Editing an antibody against a Vibrio UPF0033 protein

A lysine on one strand of the target, with both charged and hydrophobic neighbors, marked the site where this antibody Fv sat. The target was a UPF0033 domain-containing protein from Vibrio. All structures and binding outcomes here were computed rather than measured.

Target sequence: MERLLDLRAERCPMALLLAKRYVTTLTVGEEAEVILSDESSFQDVERYFRLKNHLVISEKIDDGFRLKVVIQN

Starting heavy and light chains: VH: QVQLVQSGAEVKKPGASVKVSCKASGYNFLNSEIHWVRQAPGQGLEWMGRIIPAGGVTKYAPRLQDRVTMTRDTSTSTVYMELSSLRSEDTAVYYCARYYSSGLGYWGQGTTVTVSS VL: DVVMTQSPLSLPVTLGQPASISCKSSQSLLRGNRITYLNWFQQRPGQSPRRLIYEASRRASGVPDRFSGSGSGTDFTLKISRVEAEDVGVYYCMQSKQEPYTFGQGTRLEIK

Modelled complex:
């Protein structure tokens, strides 16, 4: 099963919209990775996941930014 | 500088339990994924499981699932791995490692656990 | 589980000569047509593993450029362009695409 959402070709507002839509397909305890190239888009998506009280791990990587989200509700 | 410092060597008898600690520093502990990997003498590497410290969420290797427990103490930036019902084949060096950039990017120094009668 | 198979398991090499290690996975390590979850580690005698390569071909920070990784899908190679005495140790490939993470059997590199 692939739980990777690659948004490196996207920028906000589309990146955030796609990230919001994607996590609504997940249930409590499911995990996913989101990859972004744009720092502003990364910050917006990270902020959204944290606002929704999911577990979020974030890091800068060589090709952009990585988020790992664990659905909590 | 990312650093993972593990507790000292342990000698245990069969049937006992062991709890190994891994103290993290040099990065945001709550923004991490800590894995445990062991290596029996002269053997390869075996993944044991991982914990996400922020929520205490764990996953364990199926072969160890009934004997391994991982916990954390966020106030001391420390994770713990406890292995119960020890057997001689559990003799190994136990490593903690931090997930970073698509894999296990940083490793502790290892903790030798010897199980003998 | 994803099975990782290394060859050779023993690799004697003359100082200054190249070395090549193969790793094959039982399924593709490519996720989302974007990221290949293949890592290479070096374990020197008496030390913890040290990551050399991630994403099949990306060199980790502080790793000499004589180390390179290549391959895709299921077939991967680690190369050392000129072996030095400090390169003695065991080399492991590992997949991080899915849990449980799995390692190859290891390749012991020795100077002959």
């Amino acid at each position: 099963m692939e739980r990777l959402l690659d948004l490196r070709a996207e920028r906000c507002p589309m990146a955030l919209l796609l990230a919001k839509r994607y996590v609504t397909t997940l249930t409590v305890g499911e995990e996913a990775e989101v990859i972004l190239s744009d720092e502003s888009s990364f910050q917006d998506v990270e902020r959204y996941f944290r606002l929704k009280n999911h577990l979020v791990i974030s890091e800068k990587i060589d090709d952009g930014f990585r988020l790992k989200v664990v659905i909590q509700n | 500088q990312v650093q993972l410092v593990q507790s000292g060597a342990e000698v245990k008898k069969p049937g006992a339990s062991v709890k190994v600690s891994c103290k993290a520093s040099g990065y945001n502990f709550l923004n991490s994924e800590i894995h445990w990997v062991r290596q029996a003498p002269g053997q390869g590497l075996e993944w044991m499981g991982r914990i996400i410290p922020a929520g205490g969420v764990t996953k364990y290797a199926p072969r160890l699932q009934d004997r391994v427990t991982m916990t954390r103490d966020t106030s001391t930036s420390t994770v713990y791995m406890e292995l119960s019902s020890l057997r001689s084949e559990d003799t190994a060096v136990y490593y903690c490692a931090r997930y970073y950039s698509s894999g296990l990017g940083y490793w502790g120094q290892g903790t030798t656990v010897t199980v003998s009668s | 589980d994803v099975v990782m198979t290394q060859s050779p398991l023993s690799l004697p090499v003359t100082l200054g000569q190249p070395a090549s290690i193969s790793c094959k996975s039982s399924q593709s390590l490519l996720r989302g047509n974007r990221i290949t979850y293949l890592n290479w580690f070096q374990q020197r005698p008496g030390q913890s593993p040290r990551r050399l390569i991630y994403e099949a071909s990306r060199r980790a920070s502080g790793v000499p450029d004589r180390f390179s990784g290549s391959g895709s899908g299921t077939d991967f190679t680690l190369k050392i362009s000129r072996v030095e005495a400090e390169d003695v140790g065991v080399y492991y490939c590992m997949q991080s695409k899915q849990e449980p993470y799995t390692f190859g059997q290891g390749t012991r590199l020795e100077i002959k």

Numbering ran sequentially along each chain, not by an antibody convention. At the start, that lysine, target K68, formed a salt bridge with heavy E33, as did target R66. Heavy R50 paired with target E31 but also lay near the like charge of K68. Heavy I52 and V57 rested on target I57 and L55, and heavy N31 hydrogen-bonded to the backbone of target S58. The light chain covered target L4 and reached the acidic loop holding target D62 and D63.

The first variant combined heavy Y99D and light R58K, and was predicted to benefit binding relative to the start. In CDR-H3, the tyrosine had leaned on target R66, whereas the aspartate found no stable partner. In CDR-L2, the lysine gave up the arginine's salt bridge to target D63 and only grazed D62. Heavy E33 lost its bridge to target R66, while heavy S101 gained a hydrogen bond to target E59. These changes, mostly losses, did not readily explain the improvement. Both edits were carried forward.

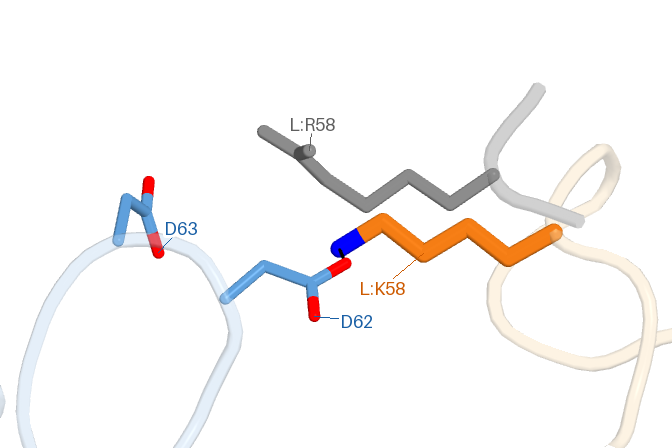
Light R58K is shown with the old side chain in gray, the new one in orange, and target D62 and D63 in blue. Only one of the repeated predictions is pictured each time, with dashes for its possible hydrogen bonds; the text follows the consensus of the predictions, so the two can differ.

Heavy S32N with light Y54D greatly weakened predicted binding. The CDR-H1 asparagine merely brushed target I57 and E59, and the framework aspartate lost the tyrosine's faint contact with target D62. Meanwhile, heavy N31 lost its packing on target I57 and S58 and a hydrogen bond to S58. A larger neighbor may have displaced it, though the edits were not separated. Neither was kept.

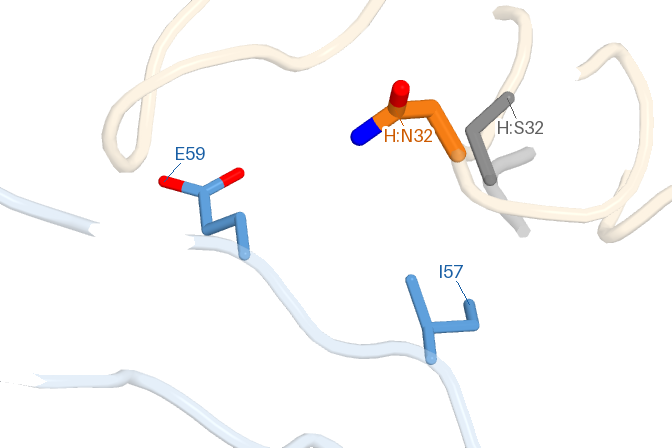
Heavy S32N is shown with target I57 and E59.

Versus the best design so far, light E99K bound better in the model. The CDR-L3 glutamate had lacked a lasting contact, but the lysine formed a salt bridge with target E31, so a positive charge plausibly suited this acidic spot. Heavy I52 also settled against target L55 and V70, and heavy R50 no longer crowded target K68. The edit was kept.

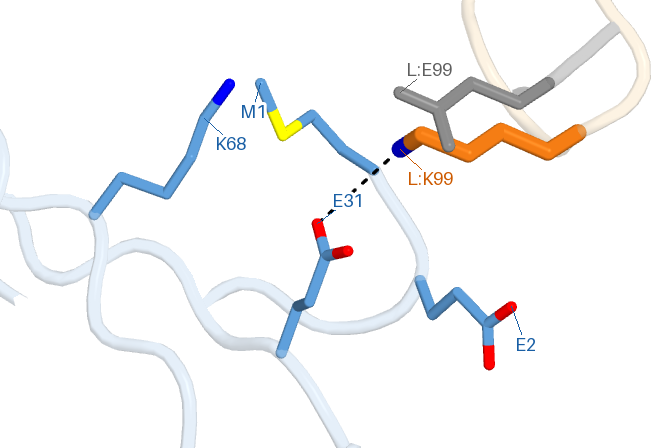
Light E99K is shown with target M1, E2, E31 and K68.

The light Y37F variant was predicted to bind far less tightly than the best design so far. Removing the hydroxyl from this CDR-L1 tyrosine removed its hydrogen bond to target E33, leaving a ring that lay against target L4. That nonpolar contact apparently could not replace a polar partner for the carboxylate, and the tyrosine stayed.

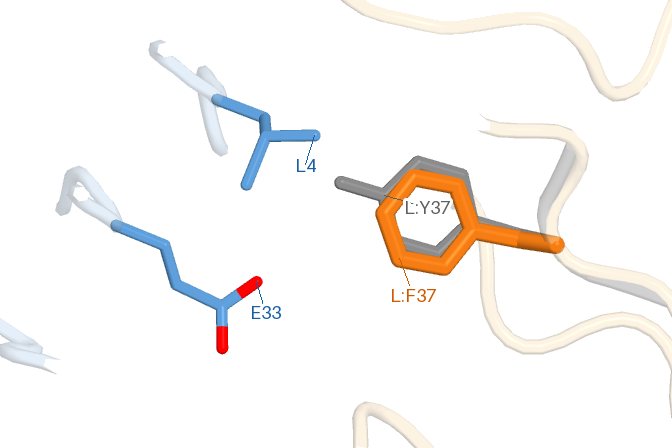
Light Y37F is shown with target L4 and E33, with the old binder laid onto the new pose.

With heavy S101H and light R31E, computed affinity worsened. The CDR-H3 histidine kept a backbone hydrogen bond to target E59 and touched I61, but lost the serine's side-chain bond to E59. In CDR-L1, the arginine had stretched along target E2, R3 and L4 and bonded to the E2 backbone, whereas the glutamate retained only L4. Either loss could have mattered, and the pair was dropped.

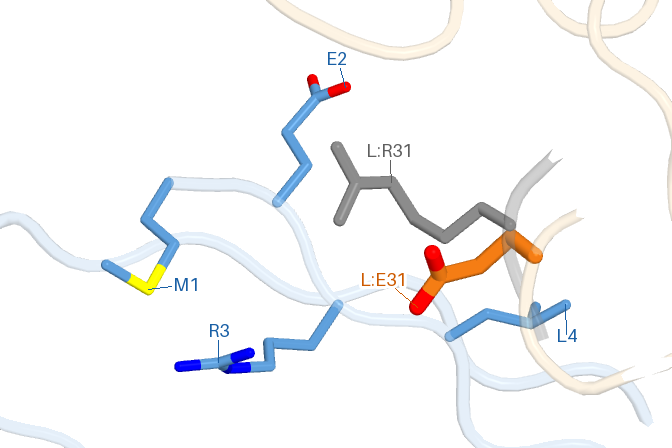
Light R31E is shown with target M1, E2, R3 and L4.

In this binder, heavy D99Y reduced predicted binding. Restoring the original CDR-H3 tyrosine exchanged the aspartate's salt bridge to target K68, which had appeared with light E99K, for a hydrogen bond to target E33. This reversal isolated half of the first variant and suggested that, in the current setting, a charged partner served the lysine better. The aspartate remained.

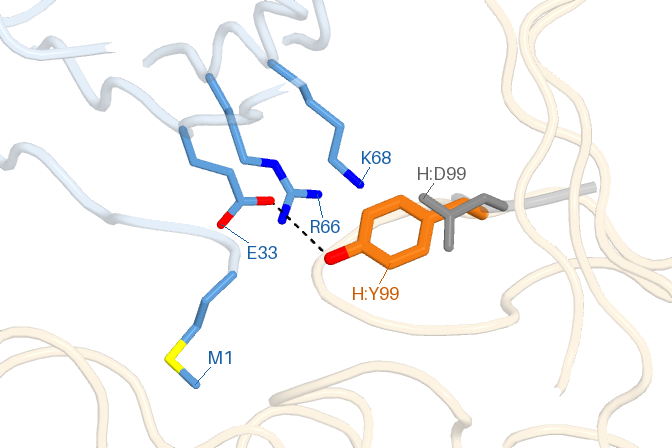
Heavy D99Y is shown with target M1, E33, R66 and K68.

Heavy R50Y with light R31W was expected to be highly detrimental relative to the best design so far. In CDR-H2, the salt bridge to target E31 became a neutral hydrogen bond. The tryptophan still covered target E2, R3 and L4 but made no bond to the E2 backbone. Aromatic bulk seemed a poor substitute for positive charge beside these glutamates, though neither edit could be blamed alone. Both were discarded.

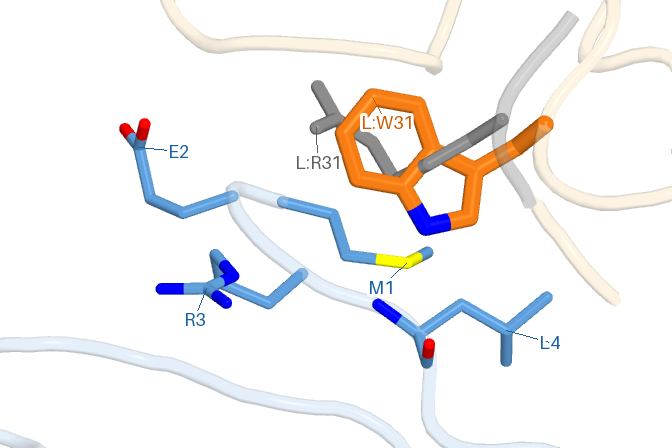
Light R31W is shown with target M1, E2, R3 and L4.

Heavy S32I sharply weakened binding in the prediction. The CDR-H1 serine had only skimmed target I57, and with isoleucine the model gave no reliable arrangement, so the new contacts could not be interpreted. A bulky, branched residue may have fitted the loop poorly, but that remained a guess. The serine was retained.

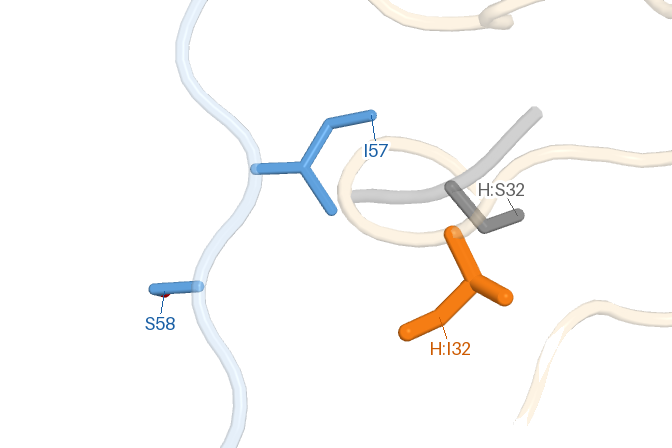
Heavy S32I is shown with target I57 and S58.

Compared with the best design so far, light I35L was predicted to bind about equally well. The CDR-L1 isoleucine had touched target L4 and target I35, while the leucine reached only L4. Some other packing slipped, and light K58 gained a salt bridge to target D62, perhaps balancing the losses. The edit was not adopted.

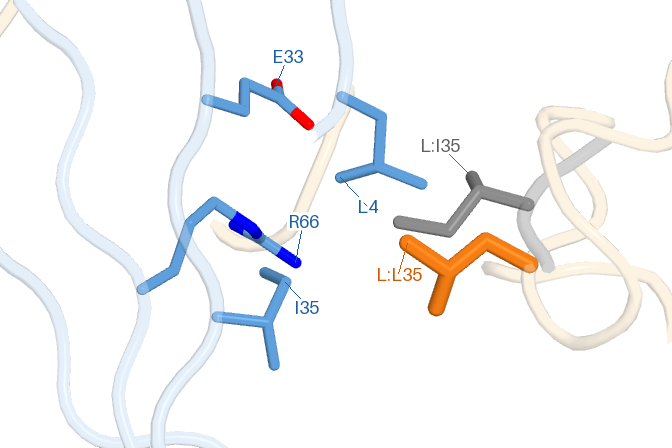
Light I35L is shown with target L4, E33, I35 and R66.

The heavy N31D variant bound far less tightly in the model than the best design so far. The CDR-H1 asparagine had nestled against target I57 and S58, hydrogen-bonding to both the backbone and side chain of S58. The aspartate hardly reached either residue. It had nearly the same shape but carried a charge and no side-chain donor, which probably explained the loss. The asparagine stayed.

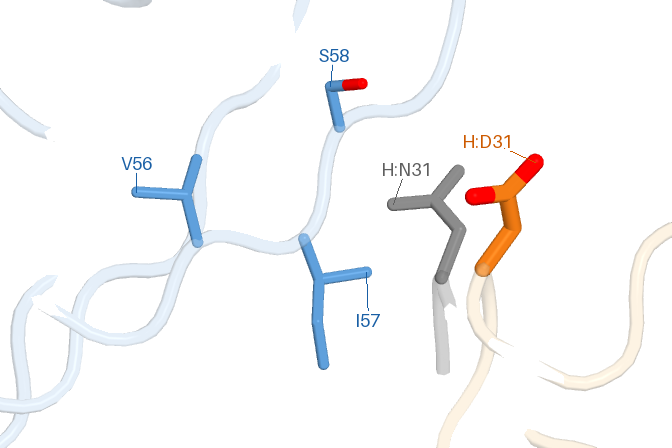
Heavy N31D is shown with target V56, I57 and S58.

After heavy R50K and light R31Q, predicted affinity worsened greatly. The CDR-H2 lysine preserved the salt bridge to target E31 but sat near the like charge of target K68. The CDR-L1 glutamine kept the bond to the target E2 backbone and the contact with L4, but no longer lay along E2 and R3. Heavy I52 also left target L55 and V70. Preserving the polar links was apparently not enough, and the pair was set aside.

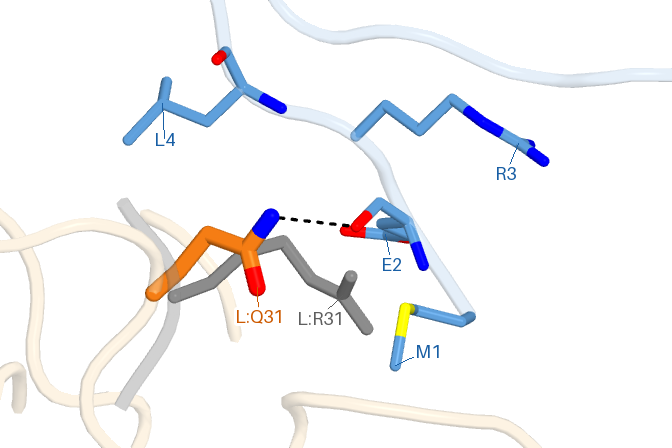
Light R31Q is shown with target M1, E2, R3 and L4.

Together, heavy S32T and heavy K59H reduced modelled binding. Threonine, like serine, just brushed target I57, and neither residue at heavy 59, in CDR-H2, held on to the target. The visible losses lay elsewhere: heavy I52 left target V70, and light E55 lost a salt bridge to target R66. The effect may therefore have been indirect. Neither edit was kept.

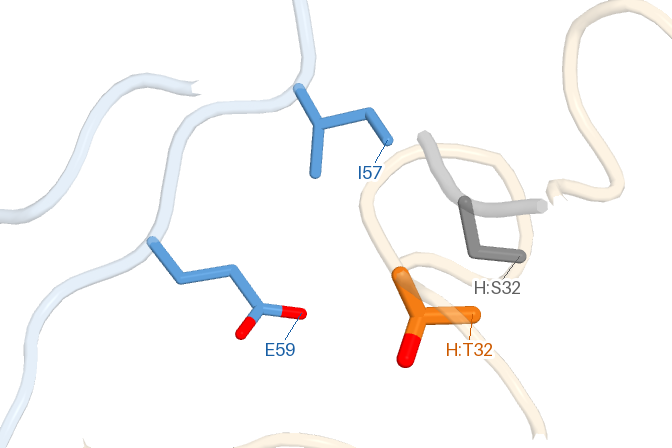
Heavy S32T is shown with target I57 and E59.

Light E55Q was predicted to be detrimental relative to the best design so far. The CDR-L2 glutamate had formed a salt bridge with target R66, while the neutral glutamine made no lasting contact. Heavy D99 switched from target K68 to R66 and came near the like charge of target E59. This suggested that the target's basic pair was better served with the extra acid present. The glutamate stayed.

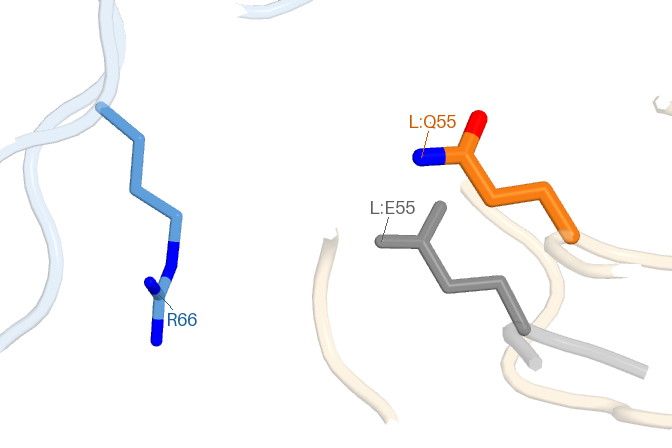
Light E55Q is shown with target R66.

Light S96F left predicted binding essentially as it was. The CDR-L3 serine had no regular partner, and even the much larger phenylalanine only grazed target E2. Light Y54 gained a hydrogen bond to target D62, while heavy I52 and Y100 lost packing. The added bulk brought no net benefit and was not carried forward.

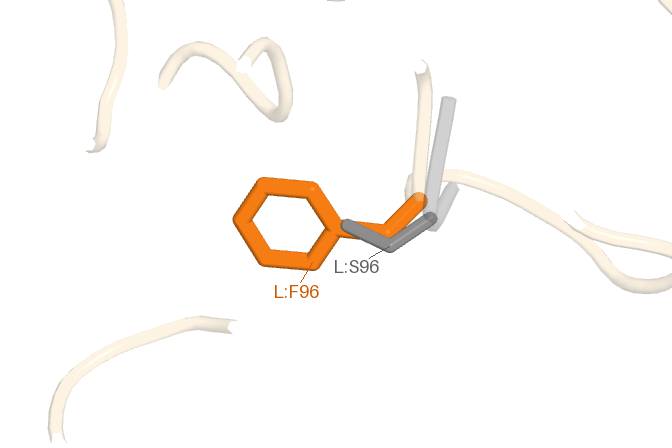
Light S96F is shown with no target residue close enough to be drawn.

Against the best design so far, heavy S102E bound about equally well in the model. The CDR-H3 serine's hydrogen bond to target R66 gave way to a salt bridge with target K68. However, the glutamate lay near the like charge of target E33, and heavy D99 lost its own bridge to K68. One acid seemed simply to have replaced another, and the edit was left out.

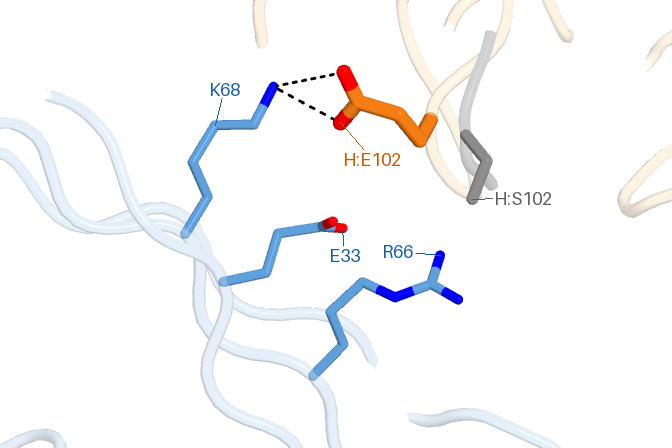
Heavy S102E is shown with target E33, R66 and K68.

The heavy G103P variant was predicted to bind more tightly than the best design so far. Neither residue at this CDR-H3 position made steady contact with the target. Nearby, heavy S101 traded its side-chain hydrogen bond to target E59 for one to the backbone of target K60, although heavy D99 came near the like charge of E59. Proline's restricted backbone may have held the loop in a useful shape, which contacts alone could not establish. The edit was kept.

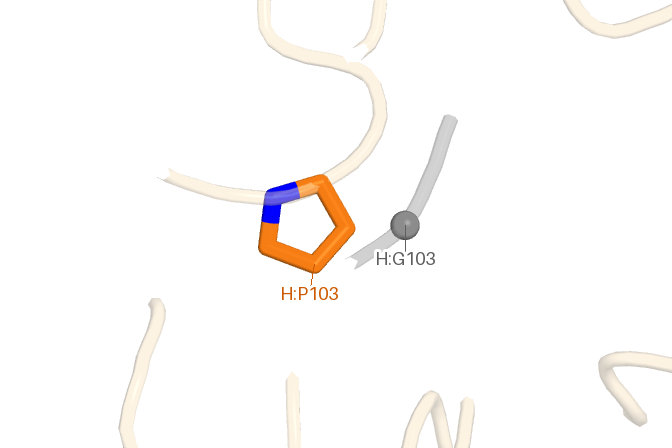
Heavy G103P is shown with no target residue near enough to be drawn.

That variant was the best overall, carrying heavy Y99D and G103P with light R58K and E99K. It was predicted to bind far better than the start, with a confidently modelled interface.

Final heavy and light chains: VH: QVQLVQSGAEVKKPGASVKVSCKASGYNFLNSEIHWVRQAPGQGLEWMGRIIPAGGVTKYAPRLQDRVTMTRDTSTSTVYMELSSLRSEDTAVYYCARDYSSPLGYWGQGTTVTVSS VL: DVVMTQSPLSLPVTLGQPASISCKSSQSLLRGNRITYLNWFQQRPGQSPRRLIYEASKRASGVPDRFSGSGSGTDFTLKISRVEAEDVGVYYCMQSKQKPYTFGQGTRLEIK

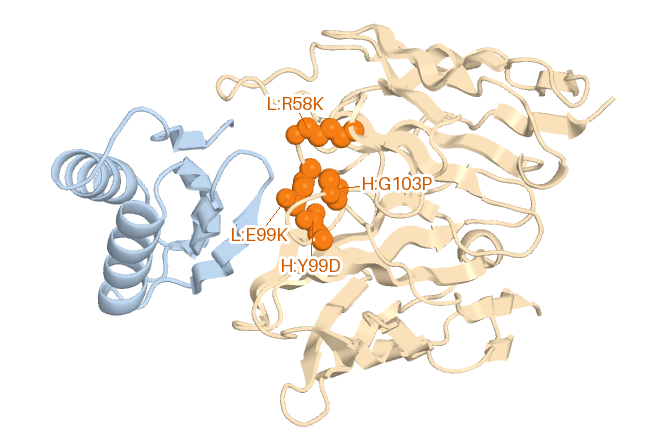
The whole final complex is shown with the target in pale blue, the binder in pale orange, and side chains that differ from the start as orange spheres.

Overall, the predictions favored a binder that matched the target's charges locally. On the heavy chain, that meant acids at 33 and 99 for target K68 and arginine at 50 for target E31. They also favored asparagine at heavy 31 for the target S58 backbone, and proline at heavy 103. Hydrophobic heavy I52 and V57 covered target L55 and I57, though neither was edited, and heavy Y100 and S101 lay along target E59.

On the light chain, the favored design had arginine at 31 against target E2 and L4, with Y54 and K58 engaging target D62. Single edits supported tyrosine at light 37, glutamate at 55 and lysine at 99. Their respective bonds to target E33, R66 and E31 were absent from the final model, so those preferences were firmer than their explanations.

The predictions argued against removing the donor at heavy 31 or light 37, or the acid at heavy 99 or light 55. Every variant that enlarged heavy S32 or replaced heavy R50 or light R31 also fared worse, though most carried a second edit. Extra bulk at light 96 and another acid at heavy 102 offered no predicted gain.